Fitting a nanobody to bacterial cytidine deaminase

A protein surface made of strands and neighboring helices, with charged side chains scattered among aromatic and aliphatic ones, poses an awkward chemical problem. A binder has to cover the nonpolar groups while compensating every polar group that it pulls away from water. Here that surface belonged to a bacterial cytidine deaminase, and the binder was a nanobody with three binding loops, CDR1, CDR2 and CDR3. All structures and effects on binding described here were computed by a model, and none was measured in a laboratory.

Target sequence: MMDTKALIQETLDLRQKAYAIYSNFHVGAILVTEDDQKYKGVNIEISSYGLTICAERLAVFKARADGIEKFKAIFIASDSEKITSPCGACRQVLWELAGDIDVFMINRHGEYKKMKMSQLLPVGFDRSFL

Starting nanobody: QVQLVESGGGLVQAGGSLRLSCAVSGRTFSLASLGWFRQAPGKEREFVAGIEVLDGRTYVADSAKGRFTISRDNAKNSVYLQMDSLKPEDTALYYCAASEFGSPDGLFDPEKYDYWGQGTQVTVSS

Predicted starting complex, target first:
Amino acid sequence: MMDTKALIQETLDLRQKAYAIYSNFHVGAILVTEDDQKYKGVNIEISSYGLTICAERLAVFKARADGIEKFKAIFIASDSEKITSPCGACRQVLWELAGDIDVFMINRHGEYKKMKMSQLLPVGFDRSFL
Amino acid sequence: QVQLVESGGGLVQAGGSLRLSCAVSGRTFSLASLGWFRQAPGKEREFVAGIEVLDGRTYVADSAKGRFTISRDNAKNSVYLQMDSLKPEDTALYYCAASEFGSPDGLFDPEKYDYWGQGTQVTVSS
Repeated sequence: MMDTKALIQETLDLRQKAYAIYSNFHVGAILVTEDDQKYKGVNIEISSYGLTICAERLAVFKARADGIEKFKAIFIASDSEKITSPCGACRQVLWELAGDIDVFMINRHGEYKKMKMSQLLPVGFDRSFL
Repeated sequence: QVQLVESGGGLVQAGGSLRLSCAVSGRTFSLASLGWFRQAPGKEREFVAGIEVLDGRTYVADSAKGRFTISRDNAKNSVYLQMDSLKPEDTALYYCAASEFGSPDGLFDPEKYDYWGQGTQVTVSS
């Protein structure tokens, strides 16, 4: 059973492990599998900015490398005062690799919004593929 | 859109009790917090009690602790405020509110609530 309050706090604490020396902006992500396993990611910045990996992509890639394909939620916490959503690239990766999971977007104070991944995906997909 | 409709207000003697009800309808999936606020004439809207949708934790303002209890009936999509040991200072227009924002320690700022009812009057006479 998923303990949302504990996961929020754990995701906030995870930000400390981010390698964010260029932006000083720390993001933690915890991807929760259908079987309640947790895959953790943090942003890892490289000076060649196109090689930087975001927290949520790191989490889902680690899970996929372990052969896990079924997920129910991702928790994403940042240093921001505002609740911010994943960027477009991260939304696409999460949609393709994790599907229509619950997305908890958490600000620095632990306030959050919950949305389905399908609500975060920009309008532009042809509904005939579904 | 989410719609909220309050009921159960009225006139009551000091020391008495009232139970307010709030019917919640519409697109409720994204709601994370439900709460009761009140506003007396000439005063700002203030938090009374709230409930986190996902885990059911409740929060009550210091002025109402031990006297007011918030609860939710998921089957009826309803939120209740049980008000006991009422005082004249509790006289106000009571609003049900809902937010897409959640907080592990409670959500007290009215500006964080997205949806509001029309209010139900509670009057406590001495």

Residues were numbered sequentially along each chain, without an antibody numbering scheme. Each variant was made from the running best, initially the starting nanobody, and compared with it.

The first variant changed Phe101 to Ile in CDR3, where the phenyl ring had rested against the target's Ile83 and Lys113. The result was a large predicted gain, and the variant became the running best. Ile101 kept those partners and added the target's Glu111. Elsewhere, binder residues Glu52, Pro104 and Lys112 gained packing against target Tyr112, Ile8 and Glu111, respectively, while binder Glu100 lost its salt bridge to target Lys113. The smaller, branched side chain may have let the loops settle more closely.

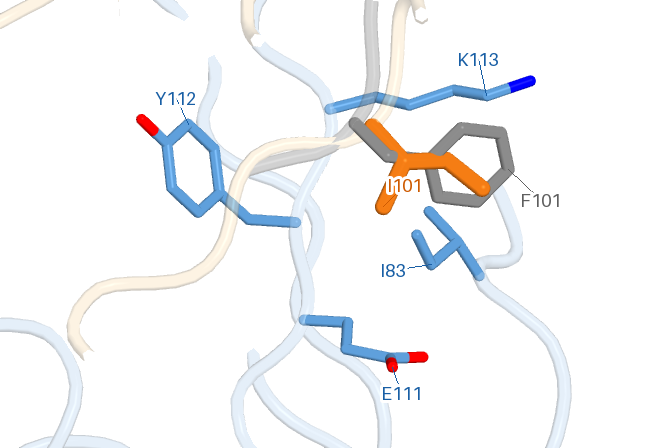
Phe101 to Ile is shown with the old side chain in gray, the new one in orange, and target Ile83, Glu111, Tyr112 and Lys113 in blue. Dashes in these pictures mark polar contacts in a single prediction; a bond that most other predictions lack is treated as absent in the text.

In CDR2, Leu54 to Ala shortened a side chain that touched the target's Thr4 and Phe104. This was predicted to strengthen binding and was carried forward. Ala54 retained only the contact with Thr4, so the contacts alone did not explain the improvement.

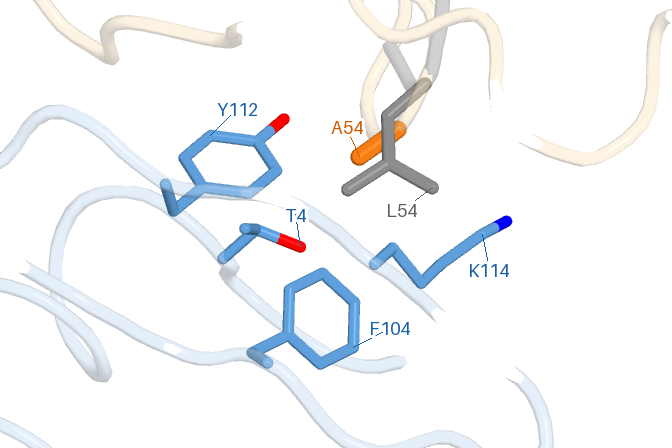
Leu54 to Ala is shown beside target Thr4, Phe104, Tyr112 and Lys114.

The next variant combined Gly102 to Val with Pro104 to Asp in CDR3. The glycine had formed a backbone-to-backbone hydrogen bond with target Tyr112, and the proline had lain against target Lys5, Ile8 and Tyr112. Predicted affinity decreased sharply, and the pair was discarded. The model could not place the nanobody reliably, and neither substitution could be blamed separately.

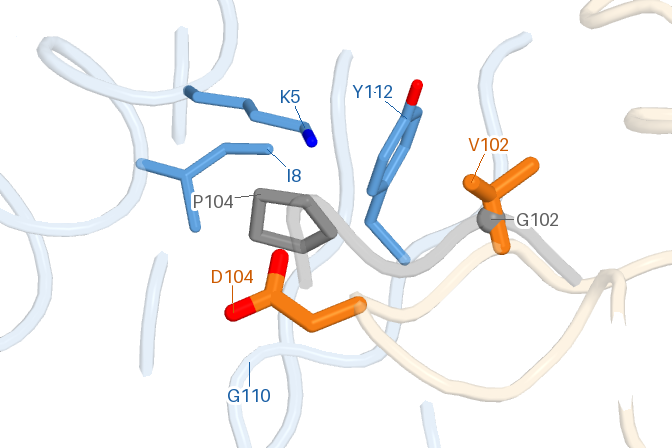
Gly102 to Val and Pro104 to Asp appear with target Lys5, Ile8, Gly110 and Tyr112.

Ala32 to Val enlarged a CDR1 side chain that sat against the target's Tyr112. Predicted binding was essentially unchanged, and the running best stayed as it was. Valine reached target Lys114 as well as Tyr112, but binder Pro104 lost its own contact with that tyrosine, so the changes may have offset each other.

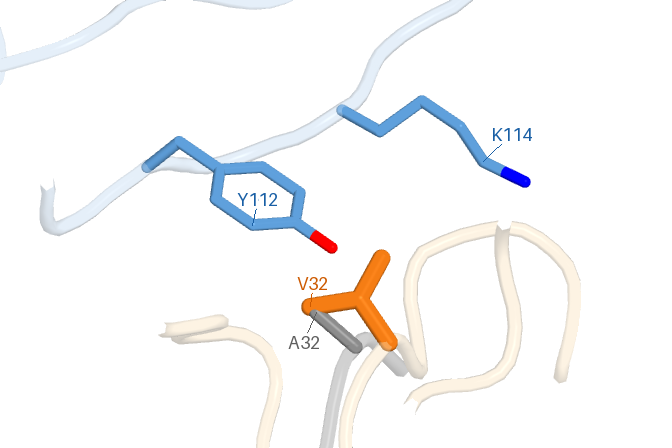
Ala32 to Val is drawn with target Tyr112 and Lys114.

Gly102 to Met placed a long, flexible side chain on the binder residue whose backbone bonded to that of target Tyr112. It was computed to be strongly unfavorable and was dropped. No dependable binding arrangement emerged. Glycine allows close backbone approach and unusual backbone angles, and either property may have been needed here.

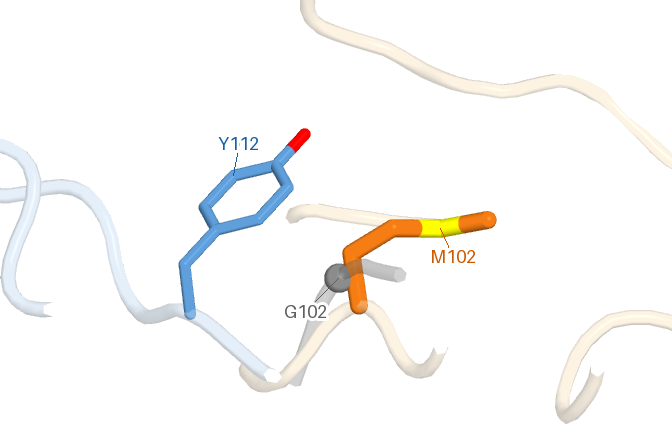
Gly102 to Met is shown next to target Tyr112.

Ala32 to Val was then paired with Asp55 to Tyr in CDR2. The alanine had contacted target Tyr112, while the aspartate had only grazed target Lys5. This variant was expected to be a stronger binder, and both substitutions entered the running best. Val32 again touched target Tyr112 and Lys114, while Tyr55 lay against target Ile8 and Tyr112 and hydrogen-bonded to the backbone of Gly110.

Other contacts shifted too. Binder Phe29 reached target Asp102, binder Ser30 bonded to the backbone of target Lys114, and the backbone of binder Ala54 bonded to target Tyr112. Binder Arg57 stopped packing against target Lys5, and binder Ile101 left target Ile83 and Glu111. Because Val32 alone had been neutral, the tyrosine probably drove the gain, although cooperation between the two remained possible.

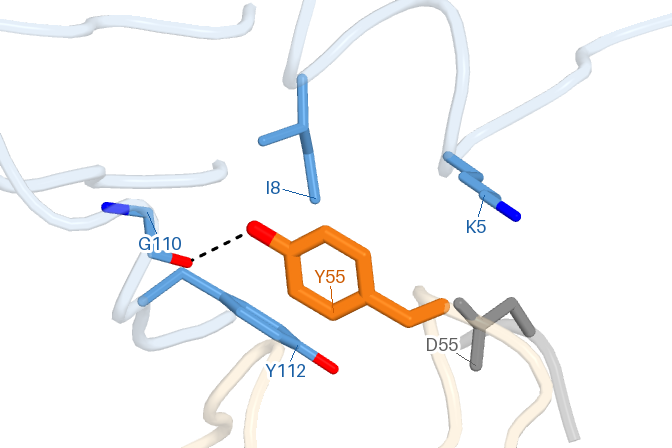
Asp55 to Tyr appears with target Lys5, Ile8, Gly110 and Tyr112, with the old binder laid onto the new pose.

Arg57 to Phe replaced a positively charged CDR2 residue that lay near the target's Lys5. Predicted affinity increased, and the substitution was kept. Phe57 made no persistent contact with the target, so the benefit plausibly came from removing repulsion between like charges.

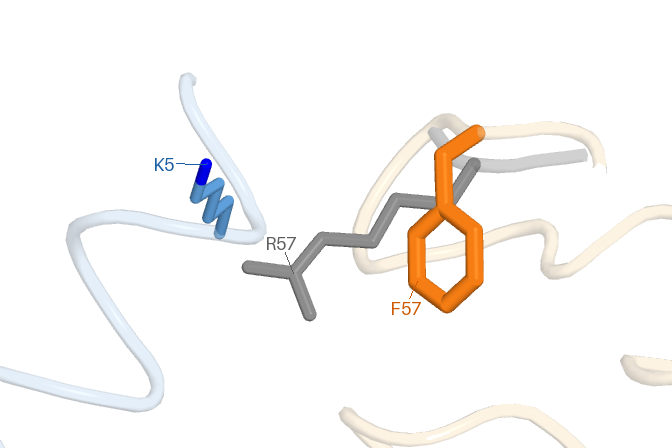
Arg57 to Phe is drawn with target Lys5.

In CDR1, Phe29 to Pro exchanged a ring that lay across the target's Asp102, Lys114, Met115 and Lys116. The outcome was a predicted loss, and phenylalanine stayed. Pro29 had no lasting hold on the target, although binder Ile101 picked up a contact with target Lys113. Losing the broad aromatic surface was the likely cost.

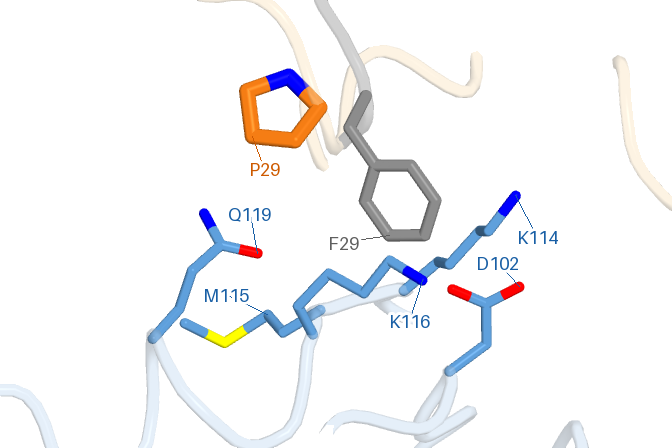
Phe29 to Pro is shown with target Asp102, Lys114, Met115, Lys116 and Gln119.

Phe29 to Leu offered the same target patch an aliphatic side chain in place of the aromatic one. It was predicted to weaken binding and was not retained. Leu29 made a backbone hydrogen bond to target Lys114, and binder Ala54 gained one with the backbone of target Lys5, but the ring's packing was gone. Together with proline, this suggested that hydrophobicity alone could not replace the size and flat shape of phenylalanine.

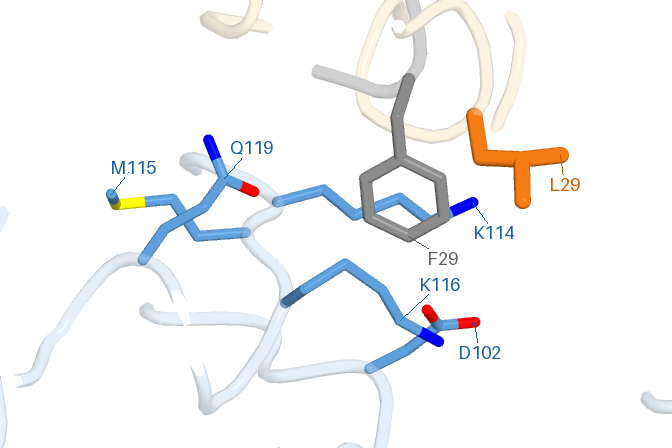
Phe29 to Leu appears with target Asp102, Lys114, Met115, Lys116 and Gln119.

Tyr55 to Ser put a small hydroxyl-bearing residue where the binder's tyrosine had touched target Ile8 and Tyr112 and bonded to the backbone of Gly110. A large predicted loss followed, leaving the running best unchanged. Ser55 made no stable contact, binder Ala54 lost its hold on target Tyr112, and binder Pro104 moved from target Gly110 to Lys5. Gains elsewhere, including a salt bridge from binder Lys112 to target Glu111, did not compensate. Serine was presumably too short to fill the space or deliver its hydroxyl to the same backbone.

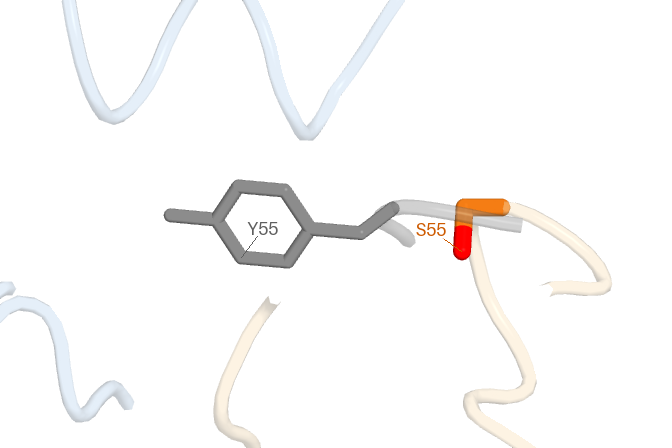
Tyr55 to Ser is shown with the old binder laid onto the new pose and no target residue close enough to draw.

Gly102 to Trp introduced a bulky aromatic group where CDR3 met the backbone of target Tyr112. The variant was expected to be a much weaker binder and was set aside. As with methionine, the model found no convincing complex, consistent with a position that had little room for a side chain.

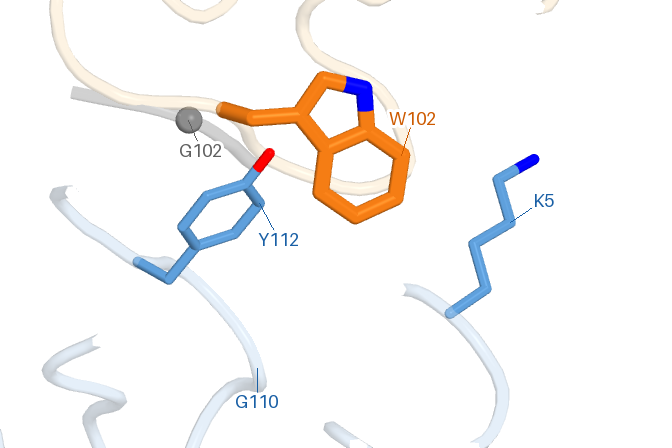
Gly102 to Trp is drawn with target Lys5, Gly110 and Tyr112.

Tyr55 to Met substituted a flexible, nonpolar chain for the binder's phenol group beside target Ile8, Gly110 and Tyr112. This was computed to be highly unfavorable, so tyrosine remained. The nanobody's placement was too uncertain for new contacts to be read. Since neither serine's hydroxyl nor methionine's nonpolar bulk sufficed, the site probably favored a rigid ring, perhaps together with its hydrogen-bonding tip.

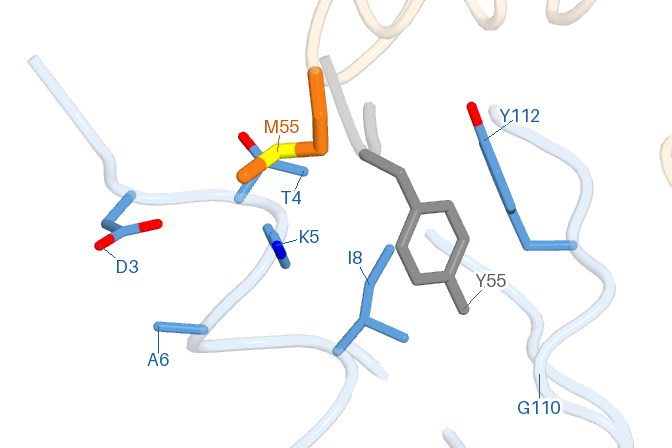
Tyr55 to Met is laid onto the earlier design's pose, among target residues including Lys5, Ile8, Gly110 and Tyr112.

Glu52 to Asp shortened an acidic CDR2 side chain that both touched and hydrogen-bonded to target Tyr112. Predicted affinity hardly moved, and the running best kept glutamate. Asp52 preserved both interactions, suggesting that a carboxylate could serve at either length.

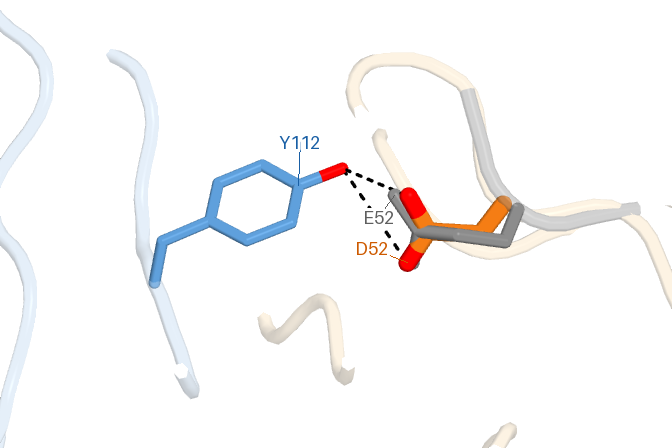
Glu52 to Asp is shown beside target Tyr112.

Pro104 to Tyr altered the CDR3 residue that by now rested on target Gly110 and Glu111. It was predicted to weaken binding greatly and was not adopted. Tyr104 merely brushed target His109, although binder Tyr55 gained a contact with target Lys5. Proline's compact ring and restricted backbone may have held the loop in a shape that tyrosine could not reproduce.

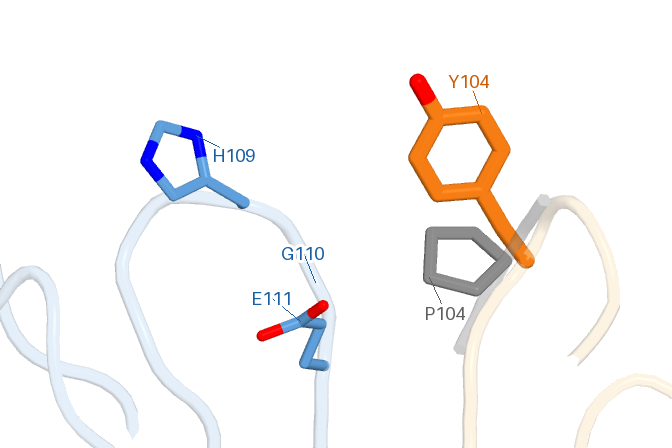
Pro104 to Tyr appears with target His109, Gly110 and Glu111.

Val53 to Ile added a carbon to a CDR2 residue in only glancing contact with target Tyr112. The computed effect on binding was about neutral, and valine was retained. Ile53 was just as marginal a partner for Tyr112, which probably explained the indifference.

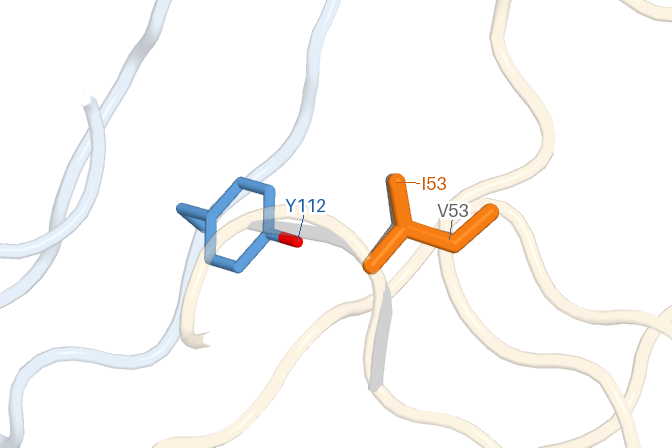
Val53 to Ile is drawn with target Tyr112.

Another variant joined Val32 to Ile with Gly102 to Leu. The binder's valine had touched target Tyr112 and Lys114, and its glycine had bonded to the backbone of Tyr112. Predicted affinity fell steeply, and neither substitution was kept. No trustworthy pose was obtained. The earlier single substitutions at position 102 made leucine the likelier cause, but the effect of Ile32 was not isolated.

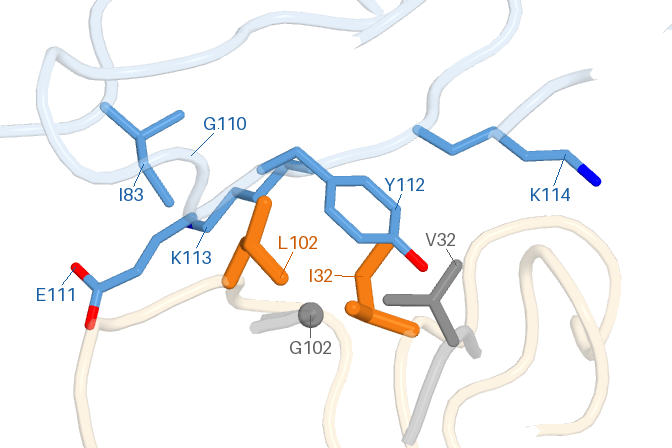
Gly102 to Leu and Val32 to Ile are laid onto the earlier design's pose, with target Ile83 and Gly110 through Lys114.

Pro104 to Ile placed a branched aliphatic residue where the binder's proline met target Gly110 and Glu111. The predicted loss was large, and proline stayed. Ile104 contacted target Lys5, Ile8 and Gln9 and formed a backbone-to-backbone hydrogen bond with Gly110, while binder Tyr55 and Ile101 also gained contacts. However, binder Glu52 and Ala54 lost their packing against target Tyr112, and Ala54 lost its hydrogen bond there. As with tyrosine, replacing proline may have changed the loop's shape, at a cost that new contacts did not repay.

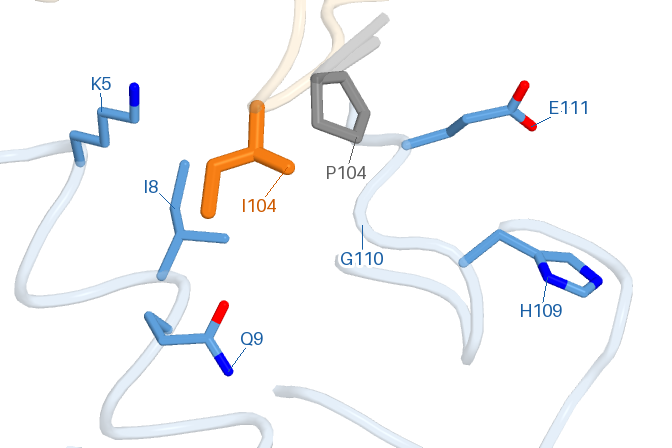
Pro104 to Ile is shown with target Lys5, Ile8, Gln9, His109, Gly110 and Glu111.

The overall best design was therefore the one carrying Ala32 to Val, Leu54 to Ala, Asp55 to Tyr, Arg57 to Phe and Phe101 to Ile. It was expected to be a much stronger binder than the starting nanobody, and its interface was modeled with confidence.

Final nanobody: QVQLVESGGGLVQAGGSLRLSCAVSGRTFSLVSLGWFRQAPGKEREFVAGIEVAYGFTYVADSAKGRFTISRDNAKNSVYLQMDSLKPEDTALYYCAASEIGSPDGLFDPEKYDYWGQGTQVTVSS

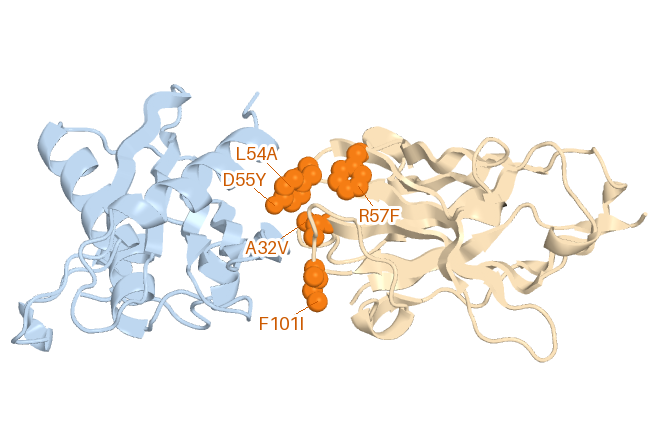
The whole final complex is shown with the target in pale blue, the binder in pale orange, and side chains that differ from the start as orange spheres.

The predictions favored a binder gathered around the target's Tyr112 and the strand that carried it. Binder Gly102 paired with that residue's backbone, while Val32, Glu52, Ala54 and Tyr55 surrounded it. Position 55 did best with tyrosine, which also reached target Ile8 and the backbone of Gly110. Position 54 favored alanine over leucine, position 52 accepted either acidic residue, and position 32 tolerated alanine or valine. On the flanks, the predictions favored an aromatic ring at binder position 29 against target Asp102 and Lys114 through Lys116, and proline at position 104 against target Gly110 and Glu111. Binder Ser30 added a hydrogen bond to the target backbone but was never varied.

The model also preferred isoleucine to phenylalanine at binder position 101, and uncharged phenylalanine to arginine at position 57, although neither was a steady contact in the final complex. The changes it disfavored were adding bulk at Gly102, replacing Pro104, and removing the aromatic rings of Phe29 or Tyr55, even when new contacts appeared elsewhere in exchange.